Side-chain edits in a minibinder against a Crp/Fnr family regulator

The starting design was a 65-residue minibinder with two helices lying against a largely helical face of its target, a Crp/Fnr family transcriptional regulator from Gammaproteobacteria. All structures and effects on binding described here were computed, and none was measured.

Target sequence: MTAKRTVSQFTVSGKAEDHKLAKLLQDNRWFSELPQPVLDDIQAQARYRKLEDGECVYAKDDMPDGLYGVLSGAARISNIGQDGREAVLAILSPGSWFGEVSLFDGLPRSHDTHASGPTELLFIPRQNFQQLLERHAELYPLFMRLLCRRLRLSFTMQEDSALLPLPSRLAKRLLMHAHNYGQTEDSGGRLAVQLSQESLGLMLNSSRQSINKLLKRLEAAGWLQIRYGLIIIADEQALAQLANGEQPEDVSP

Starting binder sequence: SSEEIREMKKELQAVIKEFFELYKKYKSSSDDDDDDSGSLSPKEMKEQFQKFFKELKKILRKLFS

The two are predicted to dock like this:
Amino acid sequence: MTAKRTVSQFTVSGKAEDHKLAKLLQDNRWFSELPQPVLDDIQAQARYRKLEDGECVYAKDDMPDGLYGVLSGAARISNIGQDGREAVLAILSPGSWFGEVSLFDGLPRSHDTHASGPTELLFIPRQNFQQLLERHAELYPLFMRLLCRRLRLSFTMQEDSALLPLPSRLAKRLLMHAHNYGQTEDSGGRLAVQLSQESLGLMLNSSRQSINKLLKRLEAAGWLQIRYGLIIIADEQALAQLANGEQPEDVSP
Amino acid sequence: SSEEIREMKKELQAVIKEFFELYKKYKSSSDDDDDDSGSLSPKEMKEQFQKFFKELKKILRKLFS
């Protein structure tokens, strides 16, 4: 049985979406290394979804339906907290991919995902993604490298916990998250991070109260601004110096 | 413990090495048009990737436990 599938032309709605996808693939540092025929096939398999603010992409415990990418707008990753309120874990900006872990482990989605504002998503259905993997084994080392980089970031954060005091660990975590998942705040191009203080506490093995106290100290110093659910980096260089002055190294497998 | 993580890293590294050795053989096989017999299959690549992914997830769970 041939593993190849005929690509449906109905997944492409117009030239503007094709251009956005082509640019996203070329600007993504990991995807830009793929041979052009592989990139062309990804584009041919992709479908587009337009969503209004607050529309559901998928819910926690859904079986995985495919791989997603943000073309415009934003994707909000969240869980329902113990108090029944939404705990926003991340806001993914254009160029971000998501939903891959469930495709590889076969487990249900771990989080809810909704559009934040008017949003265009790239979508590769699960079966199409499986066929891409069968046609282009080059994708396996790509995803292996991407996942290894995430793991190296996790090791770096664990090592820093053993060597750095809490203020430095918080600063480093905020900068790392902003560069990986952050958004540009409209009024000045400043990086902003959508992380709750509860989530920061869990990440740093510290109480929410300790995180709040520390964040207020950094805000008083003028290095960040605290908004509801949002932390704006007002002085990236000062935070970098507190974090020991380094961005996480670019890690390749 | 840090010793436990170190051993998990060694196992992950071994699986990564096996994957790239297999991938190298797969690339050589796919460049030969008449090589359907005795060559590695995409299924074998998928299986080795899943072995890598499983080891990766073990480490991530331990790091955040």
């Amino acid at each position: 049985m041939t593993a190849k599938r005929t690509v449906s032309q109905f997944t492409v709605s117009g030239k503007a979406e094709d251009h956005k996808l082509a640019k996203l693939l070329q600007d993504n540092r990991w995807f830009s290394e793929l041979p052009q025929p592989v990139l062309d096939d990804i584009q041919a398999q992709a479908r587009y979804r337009k969503l209004e603010d607050g529309e559901c992409v998928y819910a926690k415990d859904d079986m995985p339906d495919g791989l997603y990418g943000v073309l415009s707008g934003a994707a909000r990753i969240s869980n329902i907290g113990q108090d029944g309120r939404e705990a926003v874990l991340a806001i993914l900006s254009p160029g971000s991919w998501f939903g891959e872990v469930s495709l590889f482990d076969g487990l249900p989605r771990s989080h809810d995902t909704h559009a934040s504002g008017p949003t265009e998503l790239l979508f590769i259905p699960r079966q199409n993604f499986q066929q891409l993997l069968e046609r282009h084994a080059e994708l396996y080392p790509l995803f292996m490298r991407l996942l290894c980089r995430r793991l190296r970031l996790s090791f770096t954060m664990q090592e820093d916990s053993a060597l750095l005091p809490l203020p430095s660990r918080l600063a480093k975590r905020l900068l790392m998250h902003a560069h990986n998942y952050g958004q540009t705040e409209d009024s000045g191009g400043r990086l902003a991070v959508q992380l709750s203080q509860e989530s920061l506490g869990l990440m740093l093995n510290s109480s929410r109260q300790s995180i709040n106290k520390l964040l207020k100290r950094l805000e008083a110093a003028g290095w960040l601004q605290i908004r509801y659910g949002l932390i704006i980096i007002a002085d990236e260089q000062a935070l970098a110096q507190l974090a020991n002055g380094e961005q996480p190294e670019d890690v390749s497998p | 413990s840090s010793e436990e993580i170190r051993e998990m890293k060694k196992e992950l590294q071994a699986v990564i090495k096996e994957f790239f050795e297999l991938y190298k053989k797969y690339k050589s096989s796919s460049d030969d048009d008449d090589d359907d017999s005795g060559s590695l299959s995409p299924k074998e690549m998928k299986e080795q990737f899943q072995k890598f992914f499983k080891e990766l997830k073990k480490i991530l769970r331990k790091l955040f436990s």

The binder's first helix ran along the target from Phe155 past Met144 to Ala137. Its second helix covered target Phe104, Tyr140, Leu147 and Leu151 with mostly nonpolar side chains. Salt bridges joined binder Lys27 to target Glu138 and binder Lys57 to target Asp105. Throughout, residues numbered above 100 belong to the target, and all others to the binder.

Tyr26→Glu, Phe49→Met and Phe52→Met together left the predicted hold on the target far looser than in the starting design. Tyr26 had touched Ala137, while the two phenylalanines had covered the nonpolar patch around Met144. The variant could not be placed reliably. Flexible methionines may have filled that patch less well than rings, but the edits were not separated.

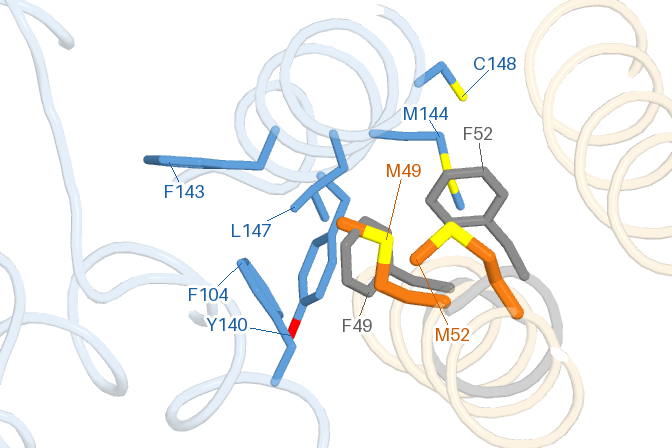
Phe49→Met and Phe52→Met near target Phe104, Tyr140, Met144 and Leu147, with old side chains gray, new ones orange and target residues blue. Here and below, any dashes link polar atoms that lie close in one sampled model; the text follows the consensus of the predictions, so the two can differ.

With Tyr26→Asn, predicted affinity held about steady, and the starting design was retained. The shorter asparagine gave up the contact with Ala137 and found no lasting replacement, which suggested that this contact contributed little.

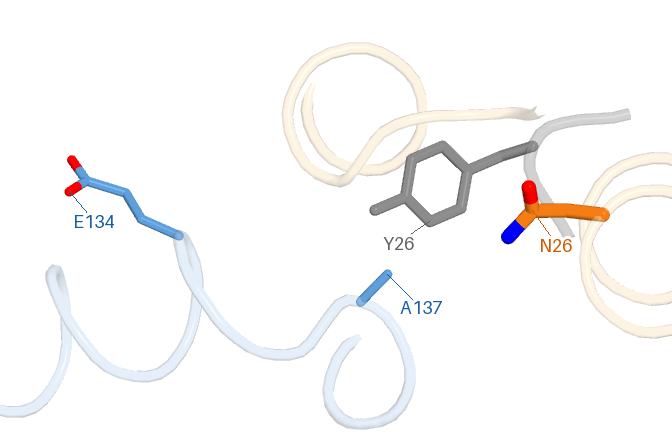
Tyr26→Asn beside target Glu134 and Ala137.

Lys57→Phe was predicted to be a strongly affinity-reducing edit. The lysine had formed a salt bridge with Asp105, and without it no dependable binding arrangement emerged. An uncharged ring probably made a poor partner for the target's carboxylate.

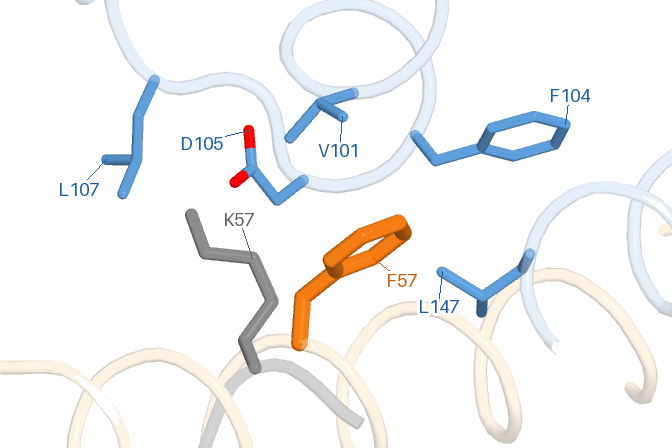
Lys57→Phe near target Phe104, Asp105 and Leu107.

After Leu12→Val, modelled binding moved downward. Leu12 had only grazed Leu151, so its contacts hardly explained why the variant's placement became uncertain. Valine's shorter reach or weaker preference for helices may have contributed.

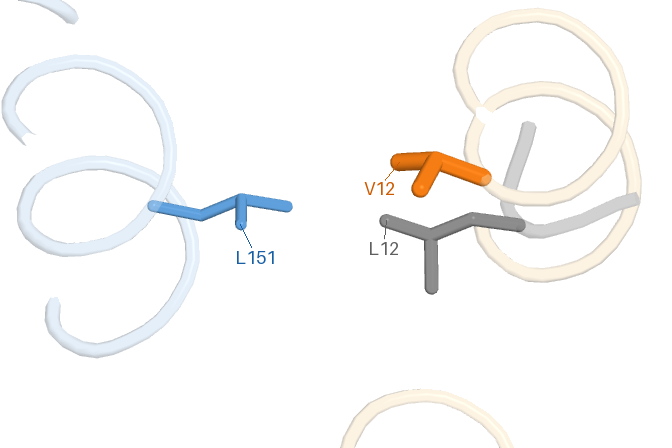
Leu12→Val near target Leu151, with the variant laid onto the earlier design's pose.

The Tyr23→Lys variant was predicted to bind less strongly than the best design so far. The tyrosine had rested against Glu138 and Pro141, and the lysine variant had no well-defined position on the target. A ring lying over proline apparently offered more than a positive charge near the glutamate.

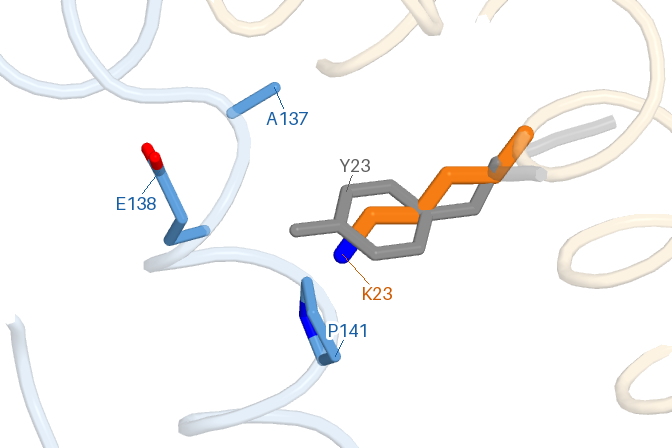
Tyr23→Lys near target Ala137, Glu138 and Pro141, superimposed on the earlier pose.

The binder bearing Ile5→Glu, Lys46→His and Leu63→Val greatly underperformed the best design so far in predicted binding. Ile5 had brushed Phe155, Lys46 had lain against Tyr140, and Leu63 had met Phe155 and Gln158. No reliable complex resulted. Adding charge and shortening a side chain near Phe155 could both have been costly, though neither was isolated.

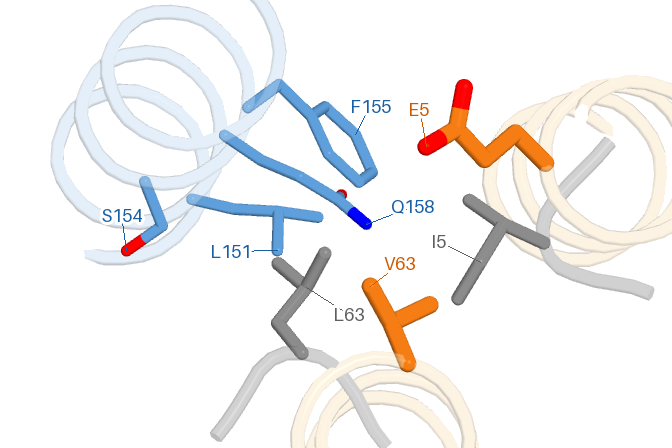
Leu63→Val and Ile5→Glu around target Phe155 and Gln158, overlaid on the earlier pose.

Gln50→Thr, Phe52→Tyr and Leu56→His left the computed hold far looser. Gln50 had lacked a steady partner, but Phe52 and Leu56 had together covered Met144, Leu147, Cys148 and Leu151. The variant's position was unresolved, possibly because polar groups had been introduced over this hydrophobic stretch.

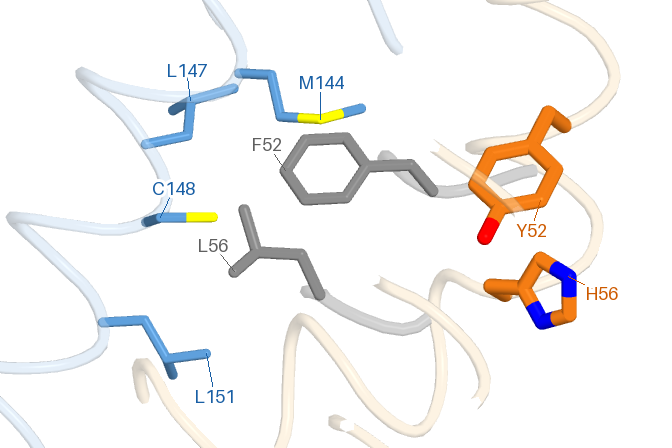
Phe52→Tyr and Leu56→His near target Met144, Leu147, Cys148 and Leu151, shown in the earlier pose.

With Met8→Leu, predicted affinity improved, and this variant became the best design so far. Neither side chain touched the target consistently, but nearby Ile5 now settled against Phe155. The benefit was probably indirect, perhaps through the seating of the first helix.

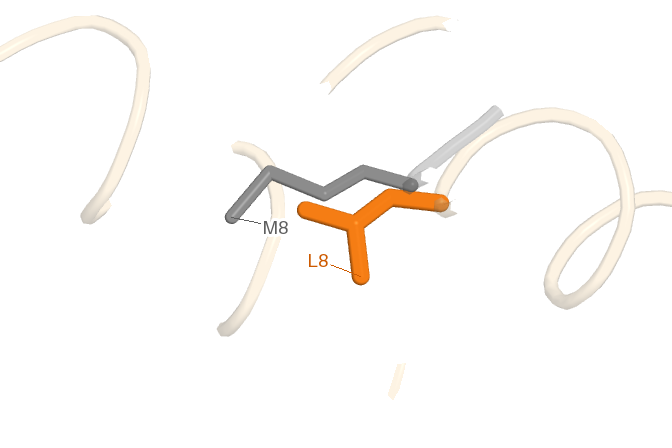
Met8→Leu, with no target residue close enough to be drawn.

Leu63→Asn, made on the Leu8 design, was predicted to be affinity-reducing. The leucine had touched Phe155 and made a backbone hydrogen bond to Gln158, whereas asparagine kept only the Phe155 contact. Its polar amide was presumably a poorer match for the ring and may have shifted the end of the helix.

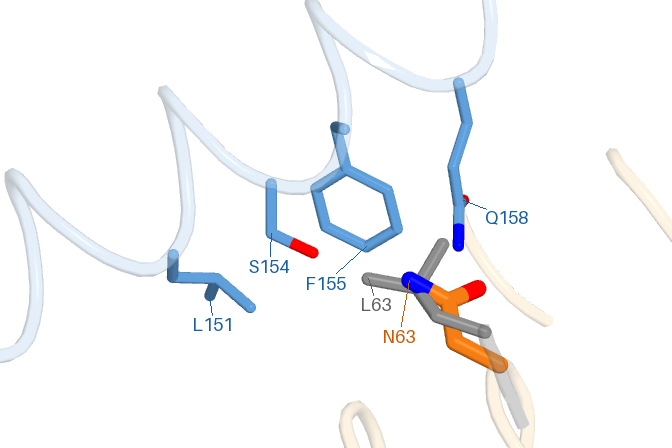
Leu63→Asn near target Leu151, Ser154, Phe155 and Gln158.

Modelled binding after Phe20→Arg moved downward. The phenylalanine had covered Pro141, Met144 and Arg145, and the arginine engaged none of them steadily, perhaps being repelled by Arg145. Elsewhere, Phe52 lost Leu147 and Leu63 lost its hydrogen bond. New contacts of Ile5 with Glu159 and Leu8 with Phe155, and a salt bridge from Lys9 to Glu159, did not compensate.

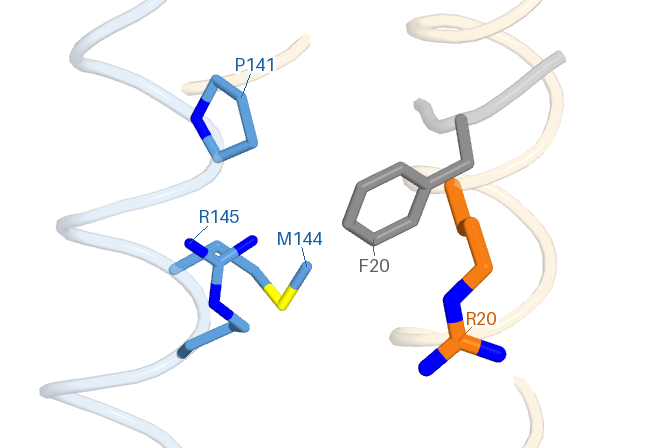
Phe20→Arg near target Pro141, Met144 and Arg145.

The variant combining Ile16→Thr, Phe20→Arg and Met45→Leu was predicted to bind more strongly than the Leu8 design, and all three edits were carried forward. Thr16 kept the isoleucine's contact with Met144, Arg20 only skimmed Met144, and Leu45 met Tyr140 where methionine had met Ala137. Phe19 lost Pro141 and Phe52 lost Leu147. Ile5, Leu8 and Lys9 gained the same contacts as with Phe20→Arg alone, so these could not by themselves explain the improvement. It seemed to require Thr16, Leu45 or both, with leucine against the Tyr140 ring one plausible contribution.

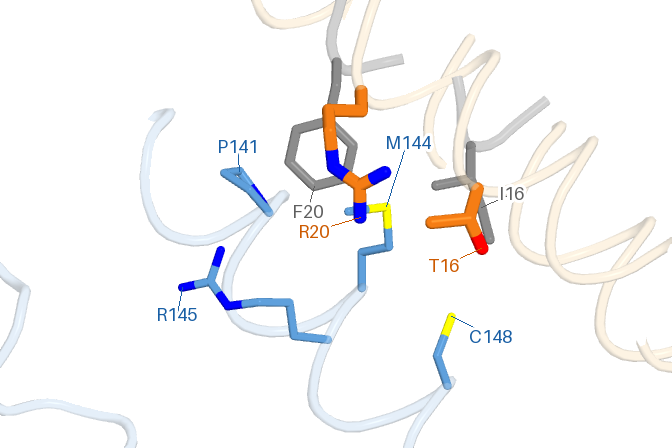
Phe20→Arg and Ile16→Thr near target Pro141, Met144, Arg145 and Cys148.

The binder bearing Phe49→Asp, Leu63→Glu and Phe64→Tyr fell far short of this new best design in predicted binding. Phe49 had sat among Phe104, Tyr140, Phe143 and Met144, Leu63 against Ser154, Phe155 and Gln158, and Phe64 against Gln158. No trustworthy placement was found. Burying carboxylates against nonpolar surfaces is generally costly and was a likely cause.

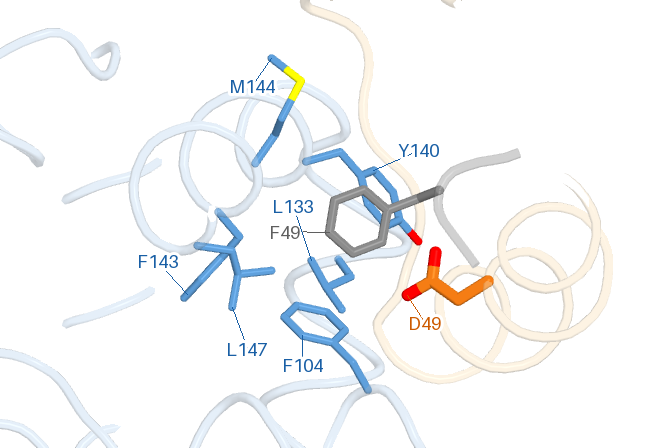
Phe49→Asp among target Phe104, Tyr140, Phe143 and Met144, laid onto the earlier pose.

Leu45→Trp left the predicted hold far looser. Leucine had touched only Tyr140, while tryptophan also reached Ala137 and Pro141, and Tyr23 gained a hydrogen bond to Arg145. However, Ile5 lost Phe155, Leu12 lost Arg152 and Thr16 lost Met144. The bulky ring appeared to tip the binder, gaining contact at one end at the expense of the other.

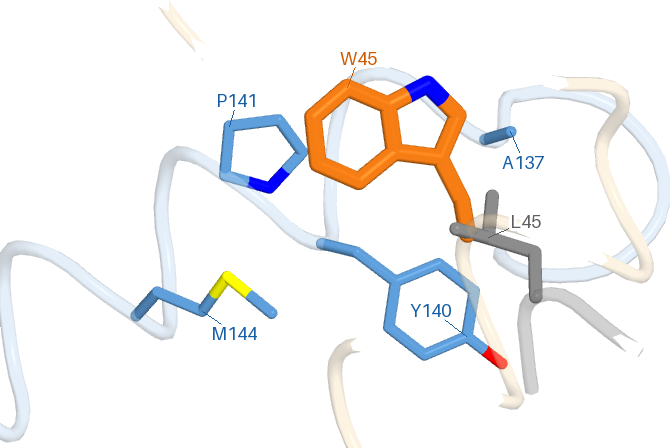
Leu45→Trp near target Ala137, Tyr140 and Pro141.

With Phe49→Tyr, computed affinity declined sharply, and the binder no longer took a definite position. The edit added only a hydroxyl to the ring enclosed by Phe104, Tyr140, Phe143 and Met144. This pocket probably had neither room nor a hydrogen-bonding partner for it, consistent with the losses in the variants containing Met49 or Asp49.

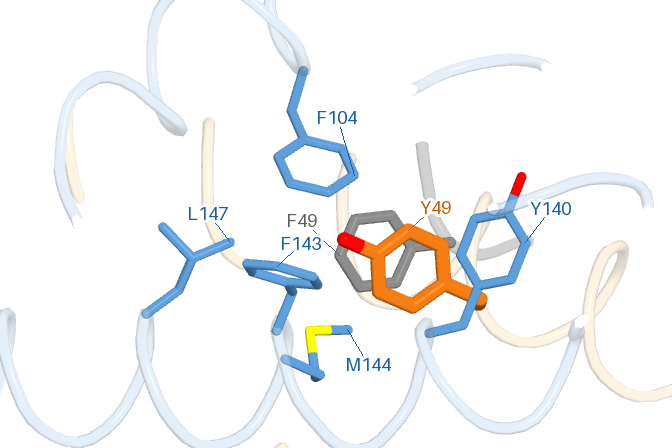
Phe49→Tyr among target Phe104, Tyr140, Phe143 and Met144.

Leu22→Ala was predicted to be affinity-enhancing and was carried forward. Neither residue made lasting contact with the target, but Phe19, a helical turn away, regained Pro141. The small, helix-favoring alanine may have let that ring settle more closely.

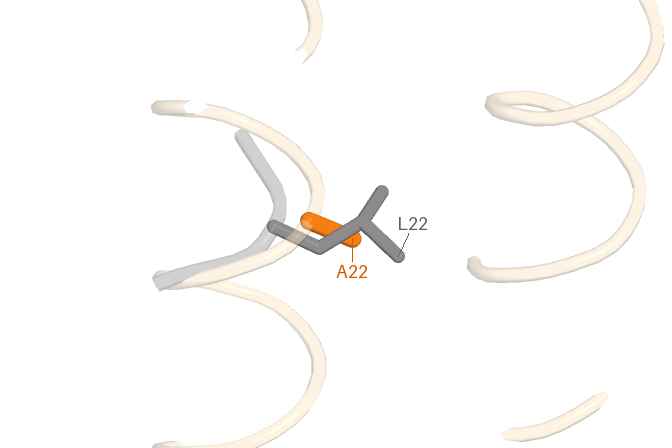
Leu22→Ala, with no target residue near enough to be shown.

After Lys9→Arg, Phe19→Ile and Phe64→Tyr, modelled binding moved far downward relative to the Ala22 design. Arg9 preserved the contacts with Phe155 and Glu159 and added a hydrogen bond to Thr156. Ile19 kept Met144 but lost Tyr140 and Pro141, and Tyr64 only brushed Ser154 and Gln158, where phenylalanine had rested on Gln158. Leu45 also moved from Tyr140 to Ala137. Reduced coverage of Tyr140 was a plausible cause, although no single edit could be blamed.

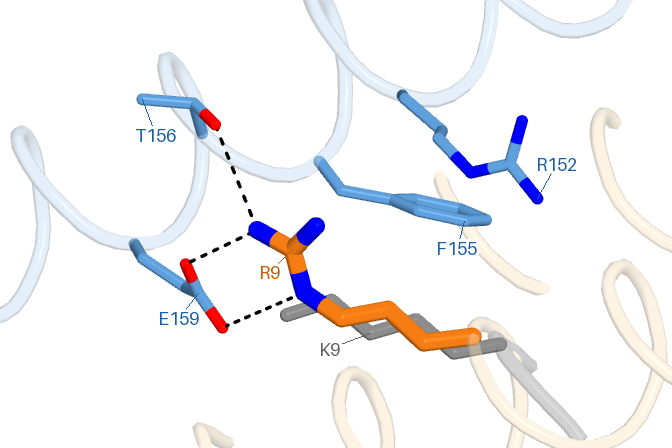
Lys9→Arg near target Arg152, Phe155, Thr156 and Glu159.

The best design overall carried Met8→Leu, Ile16→Thr, Phe20→Arg, Leu22→Ala and Met45→Leu. It was predicted to bind far better than the starting design, with a confidently modelled interface.

Final binder sequence: SSEEIRELKKELQAVTKEFREAYKKYKSSSDDDDDDSGSLSPKELKEQFQKFFKELKKILRKLFS

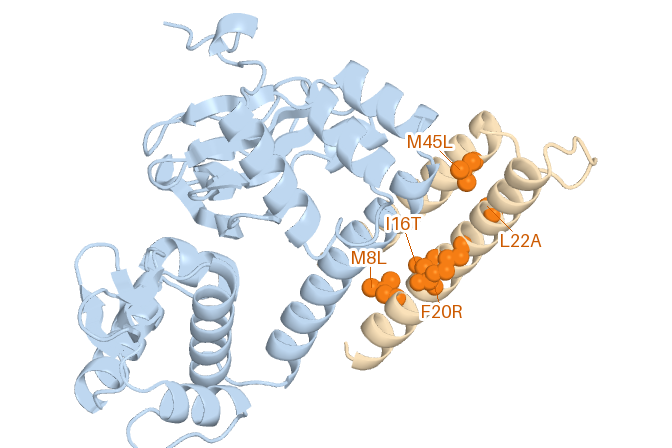
The final complex, with the target pale blue, the binder pale orange and side chains that differ from the start as orange spheres.

For this target, the predictions favored a continuous nonpolar surface with charged partners at its edges. The core comprised Phe49 in the pocket of Phe104, Tyr140, Phe143 and Met144, flanked by Phe19, Phe52 and Leu56, whose edits were tested only in combination, and by the unedited Phe53. Single edits supported phenylalanine at 49, leucine at 12 and 63 near Leu151 and Phe155, an aromatic ring at 23 over Pro141, and a positive charge at 57 opposite Asp105. Lys9 supplied a further salt bridge, to Glu159. Leu8 and Ala22 seemed to help indirectly, while position 26 tolerated a small polar residue. The predictions disfavored polar or charged groups in the core, tryptophan's bulk at 45, and arginine at 20 without the accompanying edits at 16 and 45.